Interviewer: How does a nanobody grip a surface that mixes greasy side chains with charged ones, when burying a charge costs it its water? That is the problem at this largely helical site on an HMA domain-containing protein from Bacteroidota.

The target sequence: MKVLGMILSMLMITGLSYAQSTQEAEIKTSAECGSCKERLEGKLNYVGGIRFAELDVESKMLTVKFSPKKISLEEIRTIISELGYDADDVKANPEAVEKLPSCCKPGGMEK

The starting nanobody: DVQLQASGGGSVQAGGSLRLSCVASQNLSKFWLLGWYRQVPGSQRERVALIINRLLFYAGSVEGRFTISRDNAKNSIYLQMNNLKPEDSAVYYCRARSSRDYWGQGTQVTVSS

Predicted structure:
């Protein structure tokens, strides 16, 4: 009875937290190419609290699913900025932009 | 309510090394951003190195030469600076962010050729 009740409580808390505490957001970025996609997704998928991050290169929209208890949208936008991309109203860190491959810089890709 | 105390600056010849330390008055786990910035008179403060959610970020001019680290047991953030160059001369400020930004008072680094 106690052991079963404790197990059910832990499962309910764990399941409830993940299912009810996750959020999805779209973040407008300056990312323009497949190298940007690979870089952003690769970095963000290692961030604690992010369930997944997916960039649509055509729209430059990053879809992120995250746990707000672990990471805020402010933190996610800050990470993107320090990687060298705009994130909604947060401008890219200019030194990080300098380190980007040329295809990732503003106006860097031939269309 | 949060205090950051930077130390470890000084004068060194080019090619030398320094280790900067920044001690926080609270547990470092409360902050989602930790880092070092630097400022030369007449310029804006620039990012040198950051830790955000276990990701490390370095300015291109220092990558491979500087290493940021943290020691949670000592509430301390470090910047190991190797192969120093005259252009690294600046006041170095530590930063910690949670719901608010906190800055250290700065420590001067002077690299002579």
């Amino acid at each position: 009875m106690k052991v079963l009740g404790m197990i059910l409580s832990m499962l309910m808390i764990t399941g409830l937290s993940y299912a009810q505490s996750t959020q999805e957001a779209e973040i407008k970025t300056s990312a323009e190419c497949g190298s940007c996609k690979e870089r952003l997704e690769g970095k963000l998928n290692y961030v604690g609290g992010i369930r997944f991050a997916e960039l649509d290169v055509e729209s430059k929209m990053l879809t992120v699913k995250f746990s707000p208890k672990k990471i805020s949208l402010e933190e996610i936008r800050t990470i993107i900025s320090e990687l060298g991309y705009d994130a909604d109203d947060v401008k890219a860190n200019p030194e990080a932009v300098e380190k980007l491959p040329s295809c990732c810089k503003p106006g860097g890709m031939e269309k | 309510d949060v205090q950051l105390q930077a130390s470890g600056g000084g004068s060194v010849q080019a090619g030398g090394s320094l280790r900067l330390s920044c001690v926080a008055s609270q547990n470092l786990s409360k902050f989602w951003l930790l880092g070092w910035y630097r400022q030369v008179p007449g310029s804006q403060r620039e990012r040198v190195a950051l830790i955000i959610n276990r990701l490390l970020f370095y300015a291109g001019s220092v990558e491979g030469r500087f290493t940021i680290s943290r020691d949670n047991a000592k509430n301390s953030i470090y910047l190991q600076m190797n192969n120093l160059k005259p252009e690294d001369s600046a006041v170095y400020y530590c930063r910690a962010r949670s719901s608010r930004d906190y800055w250290g008072q700065g420590t001067q680094v002077t690299v002579s050729s």

Designer: The complexes are computed models, so every binding outcome is a prediction rather than a measurement. Numbering runs sequentially along each chain, without an antibody scheme. Each trial mutates the baseline, meaning the best binder so far.

Interviewer: Do N to P at position 53 and F to L at position 57, both in CDR2, make this binder stickier?

Designer: No, it is predicted to be far less sticky. Originally, N53 touches target V47 and hydrogen-bonds to the backbone of G48, while F57 lies against target E82 and L83. The variant has no reliable placement, and this trial cannot apportion the blame.

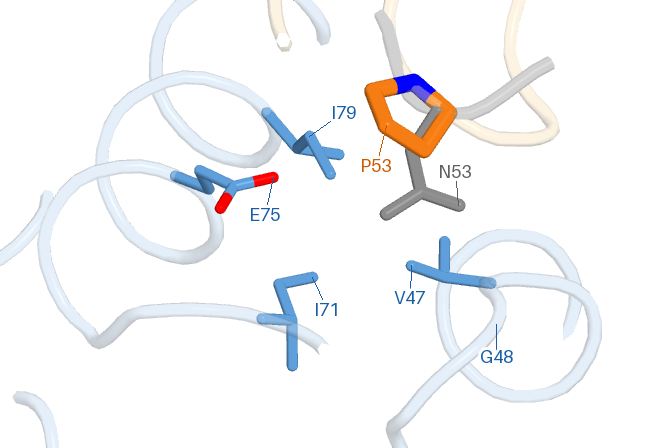
N to P at position 53, overlaid on the earlier pose, with the old side chain gray, the new one orange and target residues including V47 and G48 blue. In every panel, a dashed line is a polar contact in that particular model; the description keeps to bonds found in a majority of the models.

Interviewer: Following R to I at position 54 and A to R at position 59, how does the binder compare with the baseline?

Designer: It is predicted to bind better. In CDR2, R54 has no lasting contact, whereas I54 meets target Y46. R59 rests against target E95, which alanine only grazes. Both may add useful contact surface, though binder L55 loses target I79. Neither earns separate credit, and both enter the baseline.

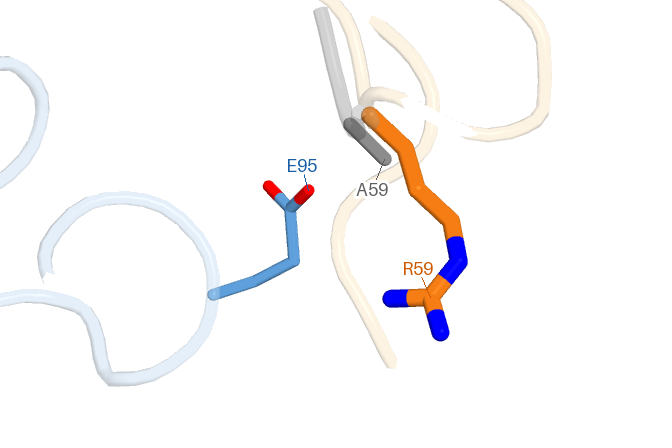
A to R at position 59, with target E95.

Interviewer: Would R to S at position 100 improve our hit?

Designer: Yes, it is a predicted improvement, and S100 is carried forward. Neither side chain at this CDR3 position steadily touches the target, so the contacts don't explain the gain.

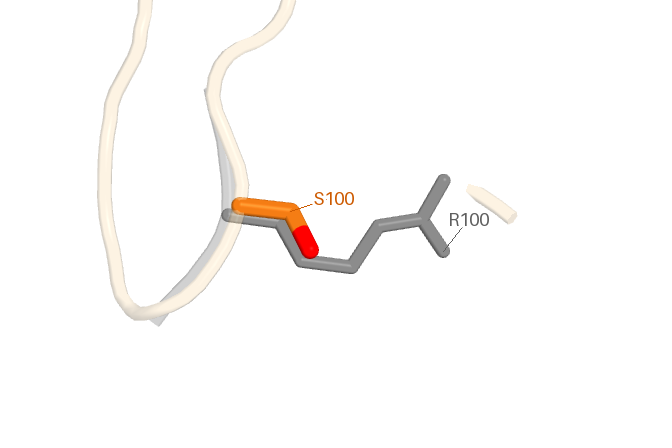
R to S at position 100, with no target residue near enough to draw.

Interviewer: How does R to L at position 59 affect recognition of the target?

Designer: Predicted recognition suffers, so R59 stays. Leucine still touches target E95, but the binder's framework residue R47 loses its hydrogen bond to the backbone of target E82. That loss may matter, and a positive side chain probably suits the acidic E95 better.

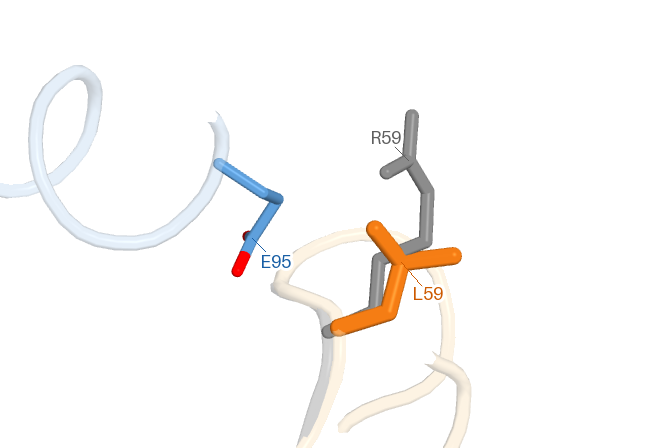
R to L at position 59, beside target E95.

Interviewer: Is the variant with L to W at position 50 predicted to bind more strongly?

Designer: No, it is predicted to bind far more weakly. L50 in CDR2 sits against target E82, and with tryptophan the binder cannot be placed with confidence. The large rings may simply lack room.

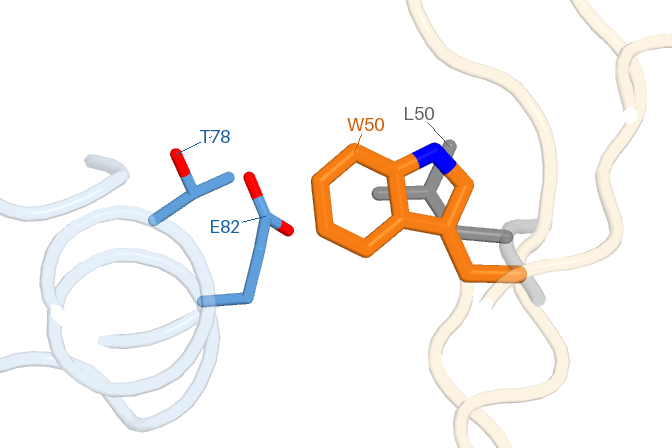
L to W at position 50, with target T78 and E82.

Interviewer: Does F to L at position 57, on its own, represent an improvement?

Designer: No, a large predicted regression. Phenylalanine covers target E82 and L83, while the leucine variant finds no convincing pose. Greasiness alone seems insufficient, and the ring's broad face may be what fits.

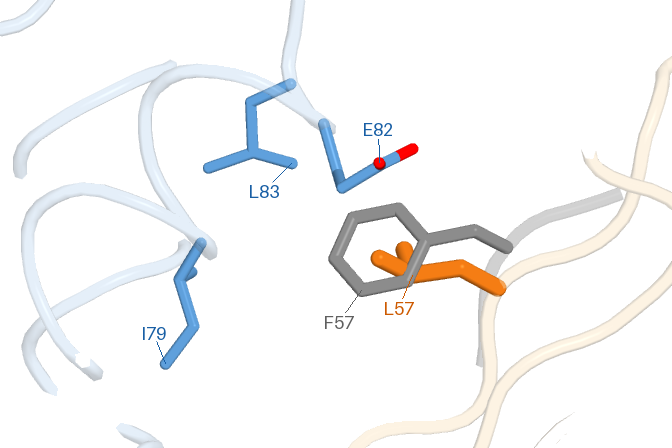
F to L at position 57, with target I79, E82 and L83.

Interviewer: Do N to Y at position 53 and F to M at position 57 make the binder stickier?

Designer: No, far less sticky in the model. The baseline meets target V47 and G48 through N53, and E82 and L83 through F57, but the variant's contacts are uncertain. Losing the ring at 57 could suffice, although tyrosine's part isn't isolated.

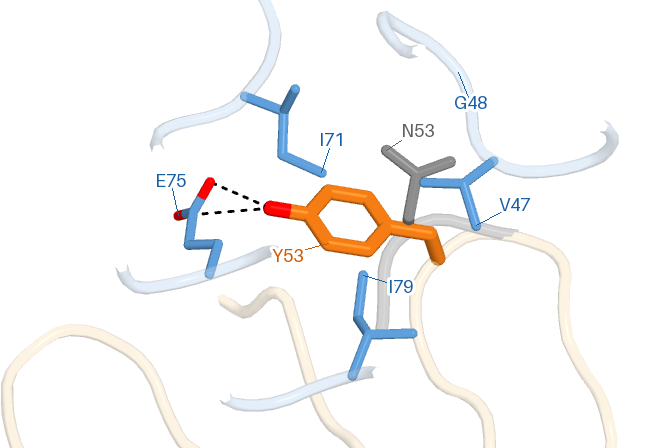
N to Y at position 53, near target V47, G48 and E75.

Interviewer: After I to V at position 54, how does binding compare with the baseline?

Designer: It is predicted to be comparable, and I54 stays. In this baseline, isoleucine touches target Y46 and V47, while valine, one carbon smaller, keeps Y46. That suggests reaching V47 from here adds little.

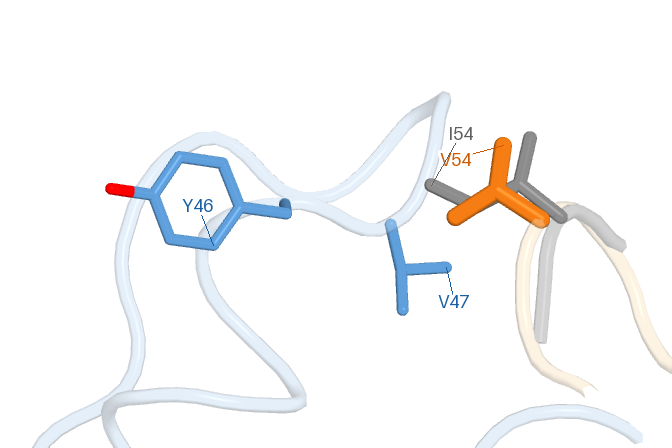
I to V at position 54, with target Y46 and V47.

Interviewer: Would L to K at position 55, together with R to S at position 59, improve our hit?

Designer: No, it is a major predicted setback. In the baseline, L55 in CDR2 leans on target V47 and R59 on target E95. The variant has no dependable pose. Putting a charge against valine could be costly, as could shortening residue 59, but the effects aren't separated.

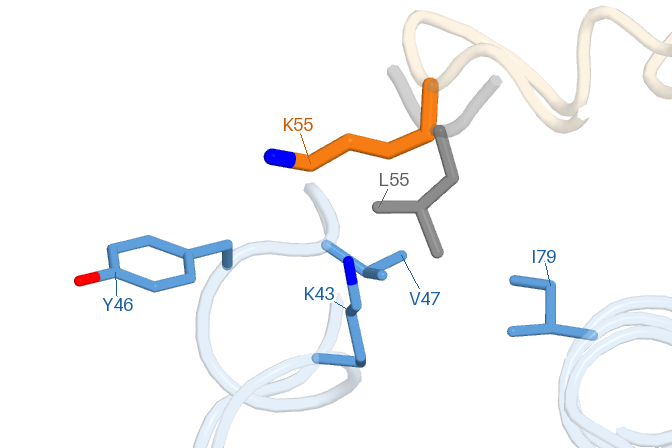
L to K at position 55, overlaid on the earlier pose, with target K43, Y46, V47 and I79.

Interviewer: What do L to S at position 33 and L to N at position 55 do to recognition?

Designer: Modelled recognition suffers greatly. L33 in CDR1 only brushes target T78, while L55 contacts target V47. With both made polar, the binder's placement is uncertain. The cause could be lost hydrophobic contact, a disturbed nanobody fold, or both.

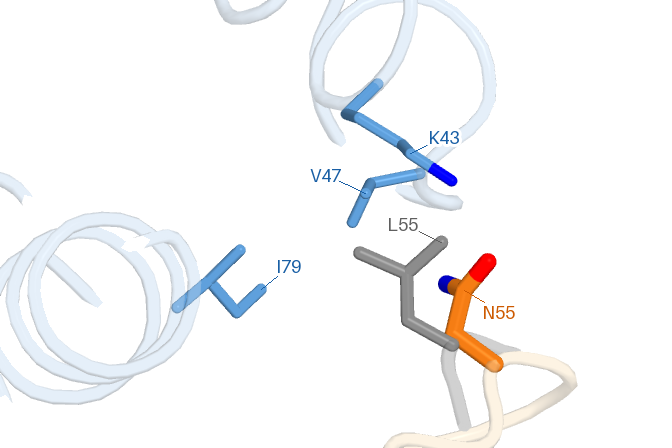
L to N at position 55, overlaid on the earlier pose, with target K43, V47 and I79.

Interviewer: Is L to I at position 55 predicted to strengthen binding?

Designer: No, predicted binding is much weaker. Both isomers touch target V47, while the salt bridge to target E95 passes from binder R47 to R59. These contacts don't readily explain so large a drop. Isoleucine branches nearer the backbone, which might strain the loop's fit.

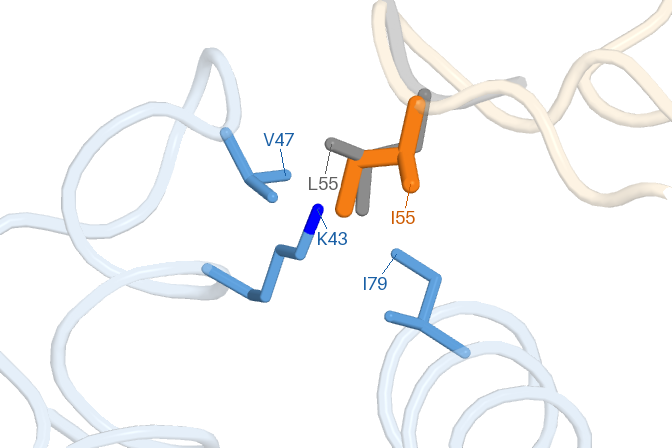
L to I at position 55, with target K43, V47 and I79.

Interviewer: Does I to Y at position 52 represent an improvement in binding?

Designer: No, a large computed regression. I52 in CDR2 nestles against target E75 and I79, and the tyrosine variant has no trustworthy pose. A long ring with a polar tip may be too much for the space beside that helix.

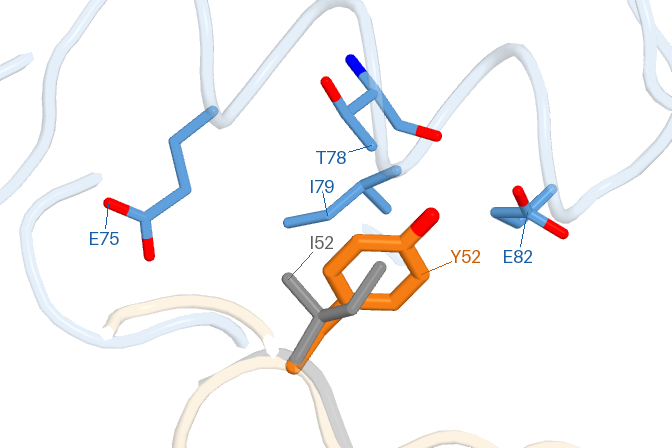
I to Y at position 52, overlaid on the earlier pose, with target E75, T78, I79 and E82.

Interviewer: Does N to W at position 53 make the binder stickier?

Designer: No, it is expected to be far less sticky. Tryptophan gives up the hydrogen bond to the target's G48 backbone, yet touches V47, G48, K70 and I71 and hydrogen-bonds to E75. Binder I52 also gains target E82. The broader contact doesn't explain the loss, though accommodating such bulk may carry a cost.

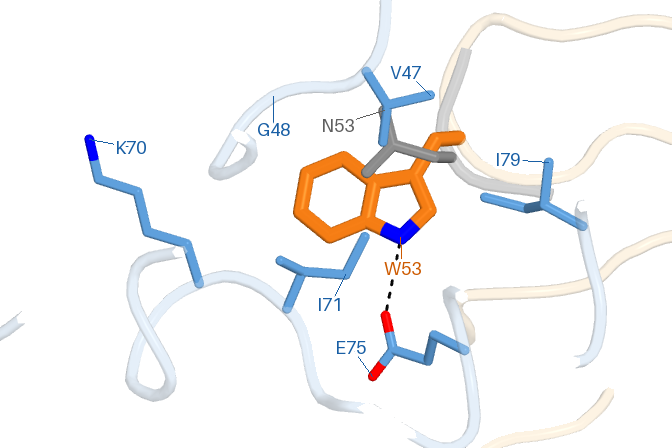
N to W at position 53, with target V47, G48, K70, I71 and E75.

Interviewer: Following L to D at position 50, how does the binder compare with the baseline?

Designer: It is predicted to bind far worse. Where leucine rests against target E82, aspartate puts negative charge beside negative charge, and repulsion is a likely cause. Binder R47 also loses its hydrogen bond to that residue's backbone. A new salt bridge from binder R59 to target E95 apparently cannot compensate.

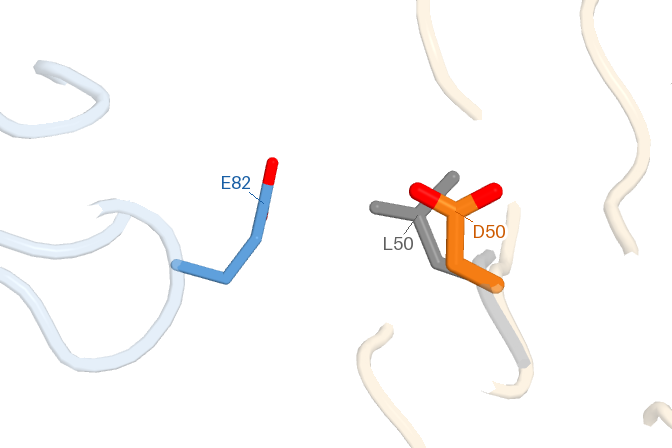
L to D at position 50, beside target E82.

Interviewer: Would swapping the baseline for the variant with I to A at position 52 improve our hit?

Designer: No, a severe predicted setback. Isoleucine reaches target E75 and I79, whereas alanine leaves the pose unresolved. A methyl group probably leaves a gap. Taken with tyrosine, this suggests a space that needs filling without crowding.

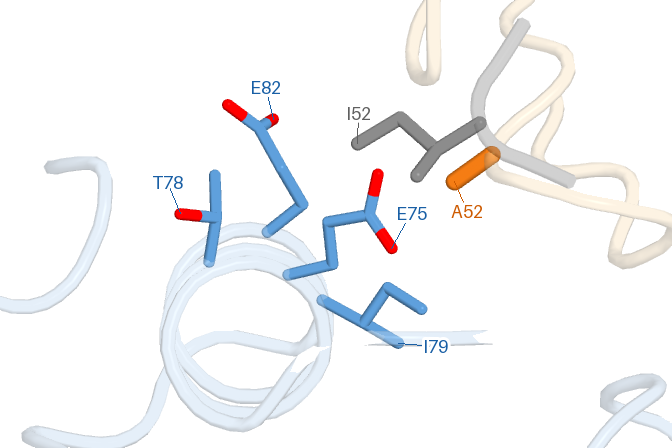
I to A at position 52, with target E75, T78, I79 and E82.

Interviewer: What is the effect of F to R at position 57 on recognition?

Designer: Predicted recognition suffers badly. Arginine forms a salt bridge with target E82 and hydrogen-bonds to its backbone, but loses phenylalanine's contact with L83 and approaches the target's positive R39. Binder L55 and R59 also lose their packing against target V47 and E95, respectively. Charge pairing seems a poor substitute for the ring's fit.

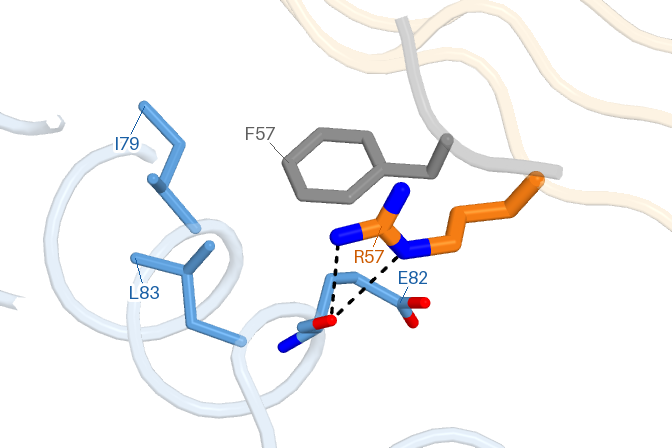
F to R at position 57, with target I79, E82 and L83.

Interviewer: Is the variant with N to H at position 53 predicted to bind more strongly?

Designer: Yes, predicted binding is stronger, and H53 joins the baseline. Histidine keeps target V47, adds I71, and trades the hydrogen bond with the G48 backbone for one with E75. Binder I52 gains target E82. Tryptophan makes those gains too, so histidine's advantage may lie in making them with a compact, polar ring.

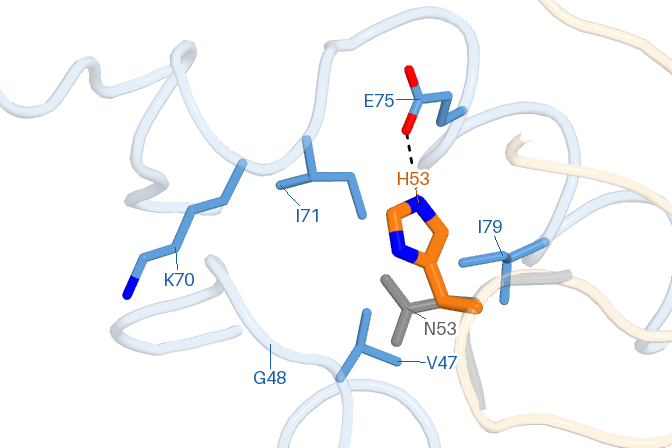
N to H at position 53, with target V47, G48, I71 and E75.

Interviewer: Does L to W at position 55 represent an improvement?

Designer: No, a large modelled regression. Leucine now touches target V47 and I79, while the tryptophan variant settles into no clear pose. As with isoleucine, staying hydrophobic isn't enough, which suggests that shape matters here.

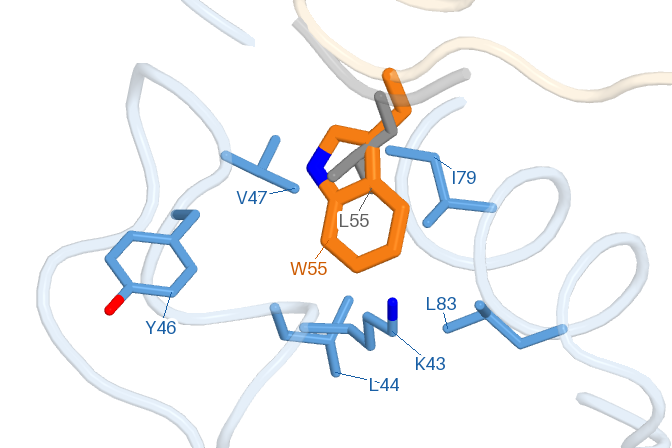
L to W at position 55, among target residues including Y46, V47, I79 and L83.

Interviewer: Does R to E at position 97 make the binder stickier?

Designer: No, it is predicted to be far less sticky. R97 in CDR3 forms a salt bridge with target E74, whereas glutamate holds no stable contact. Binder R47 also loses its bonds to target E95 and the E82 backbone, though R59 pairs with E95. Reversing the charge opposite E74 is the likely cause.

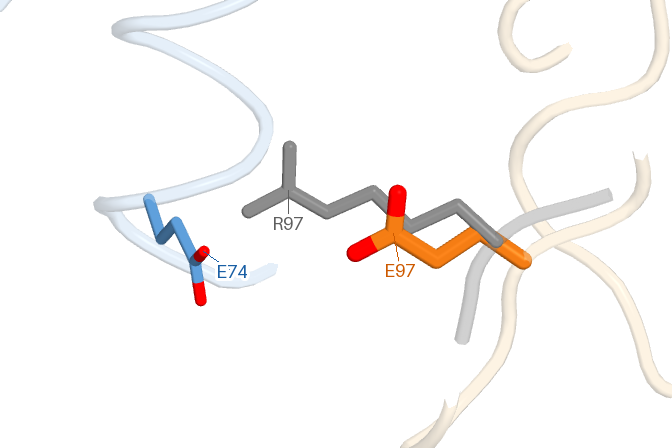
R to E at position 97, with target E74.

Interviewer: Which design comes out best overall?

Designer: The one combining N to H at position 53, R to I at position 54, A to R at position 59 and R to S at position 100. It is predicted to bind far better than the starting nanobody, with a confidently modelled interface.

Its sequence: DVQLQASGGGSVQAGGSLRLSCVASQNLSKFWLLGWYRQVPGSQRERVALIIHILLFYRGSVEGRFTISRDNAKNSIYLQMNNLKPEDSAVYYCRARSSSDYWGQGTQVTVSS

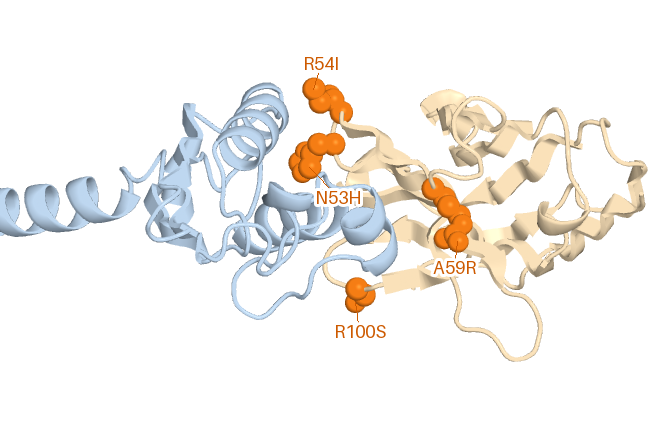
The whole final complex, with the target pale blue, the binder pale orange and side chains that differ from the start as orange spheres.

Interviewer: So what does this target want from a binder?

Designer: The predictions favor a closely fitted, mostly hydrophobic CDR2. That means leucine at 50 against target E82, isoleucine at 52 against I79 and E82, leucine at 55 against V47 and I79, and phenylalanine at 57 over E82 and L83. Position 53 suits a compact hydrogen-bonding ring near target E75, and 54 accepts isoleucine or valine against target Y46.

Around that core, they favor arginines facing the target's glutamates: R97 at E74, R59 at E95, and R47 at E82 and E95. Binder W32 also lies against target E75 and T78, while the binder's Y58 backbone and E63 engage target K99, though these positions, like R47, are untested. Serine is preferred to arginine at 100 for reasons the contacts don't reveal.

The predictions argue against acidic residues at 50 or 97, tryptophan at 50, 53 or 55, a much larger or smaller side chain at 52, altered branching at 55, and losing the ring at 57. Extra contacts appear to help only when the side chain making them also fits.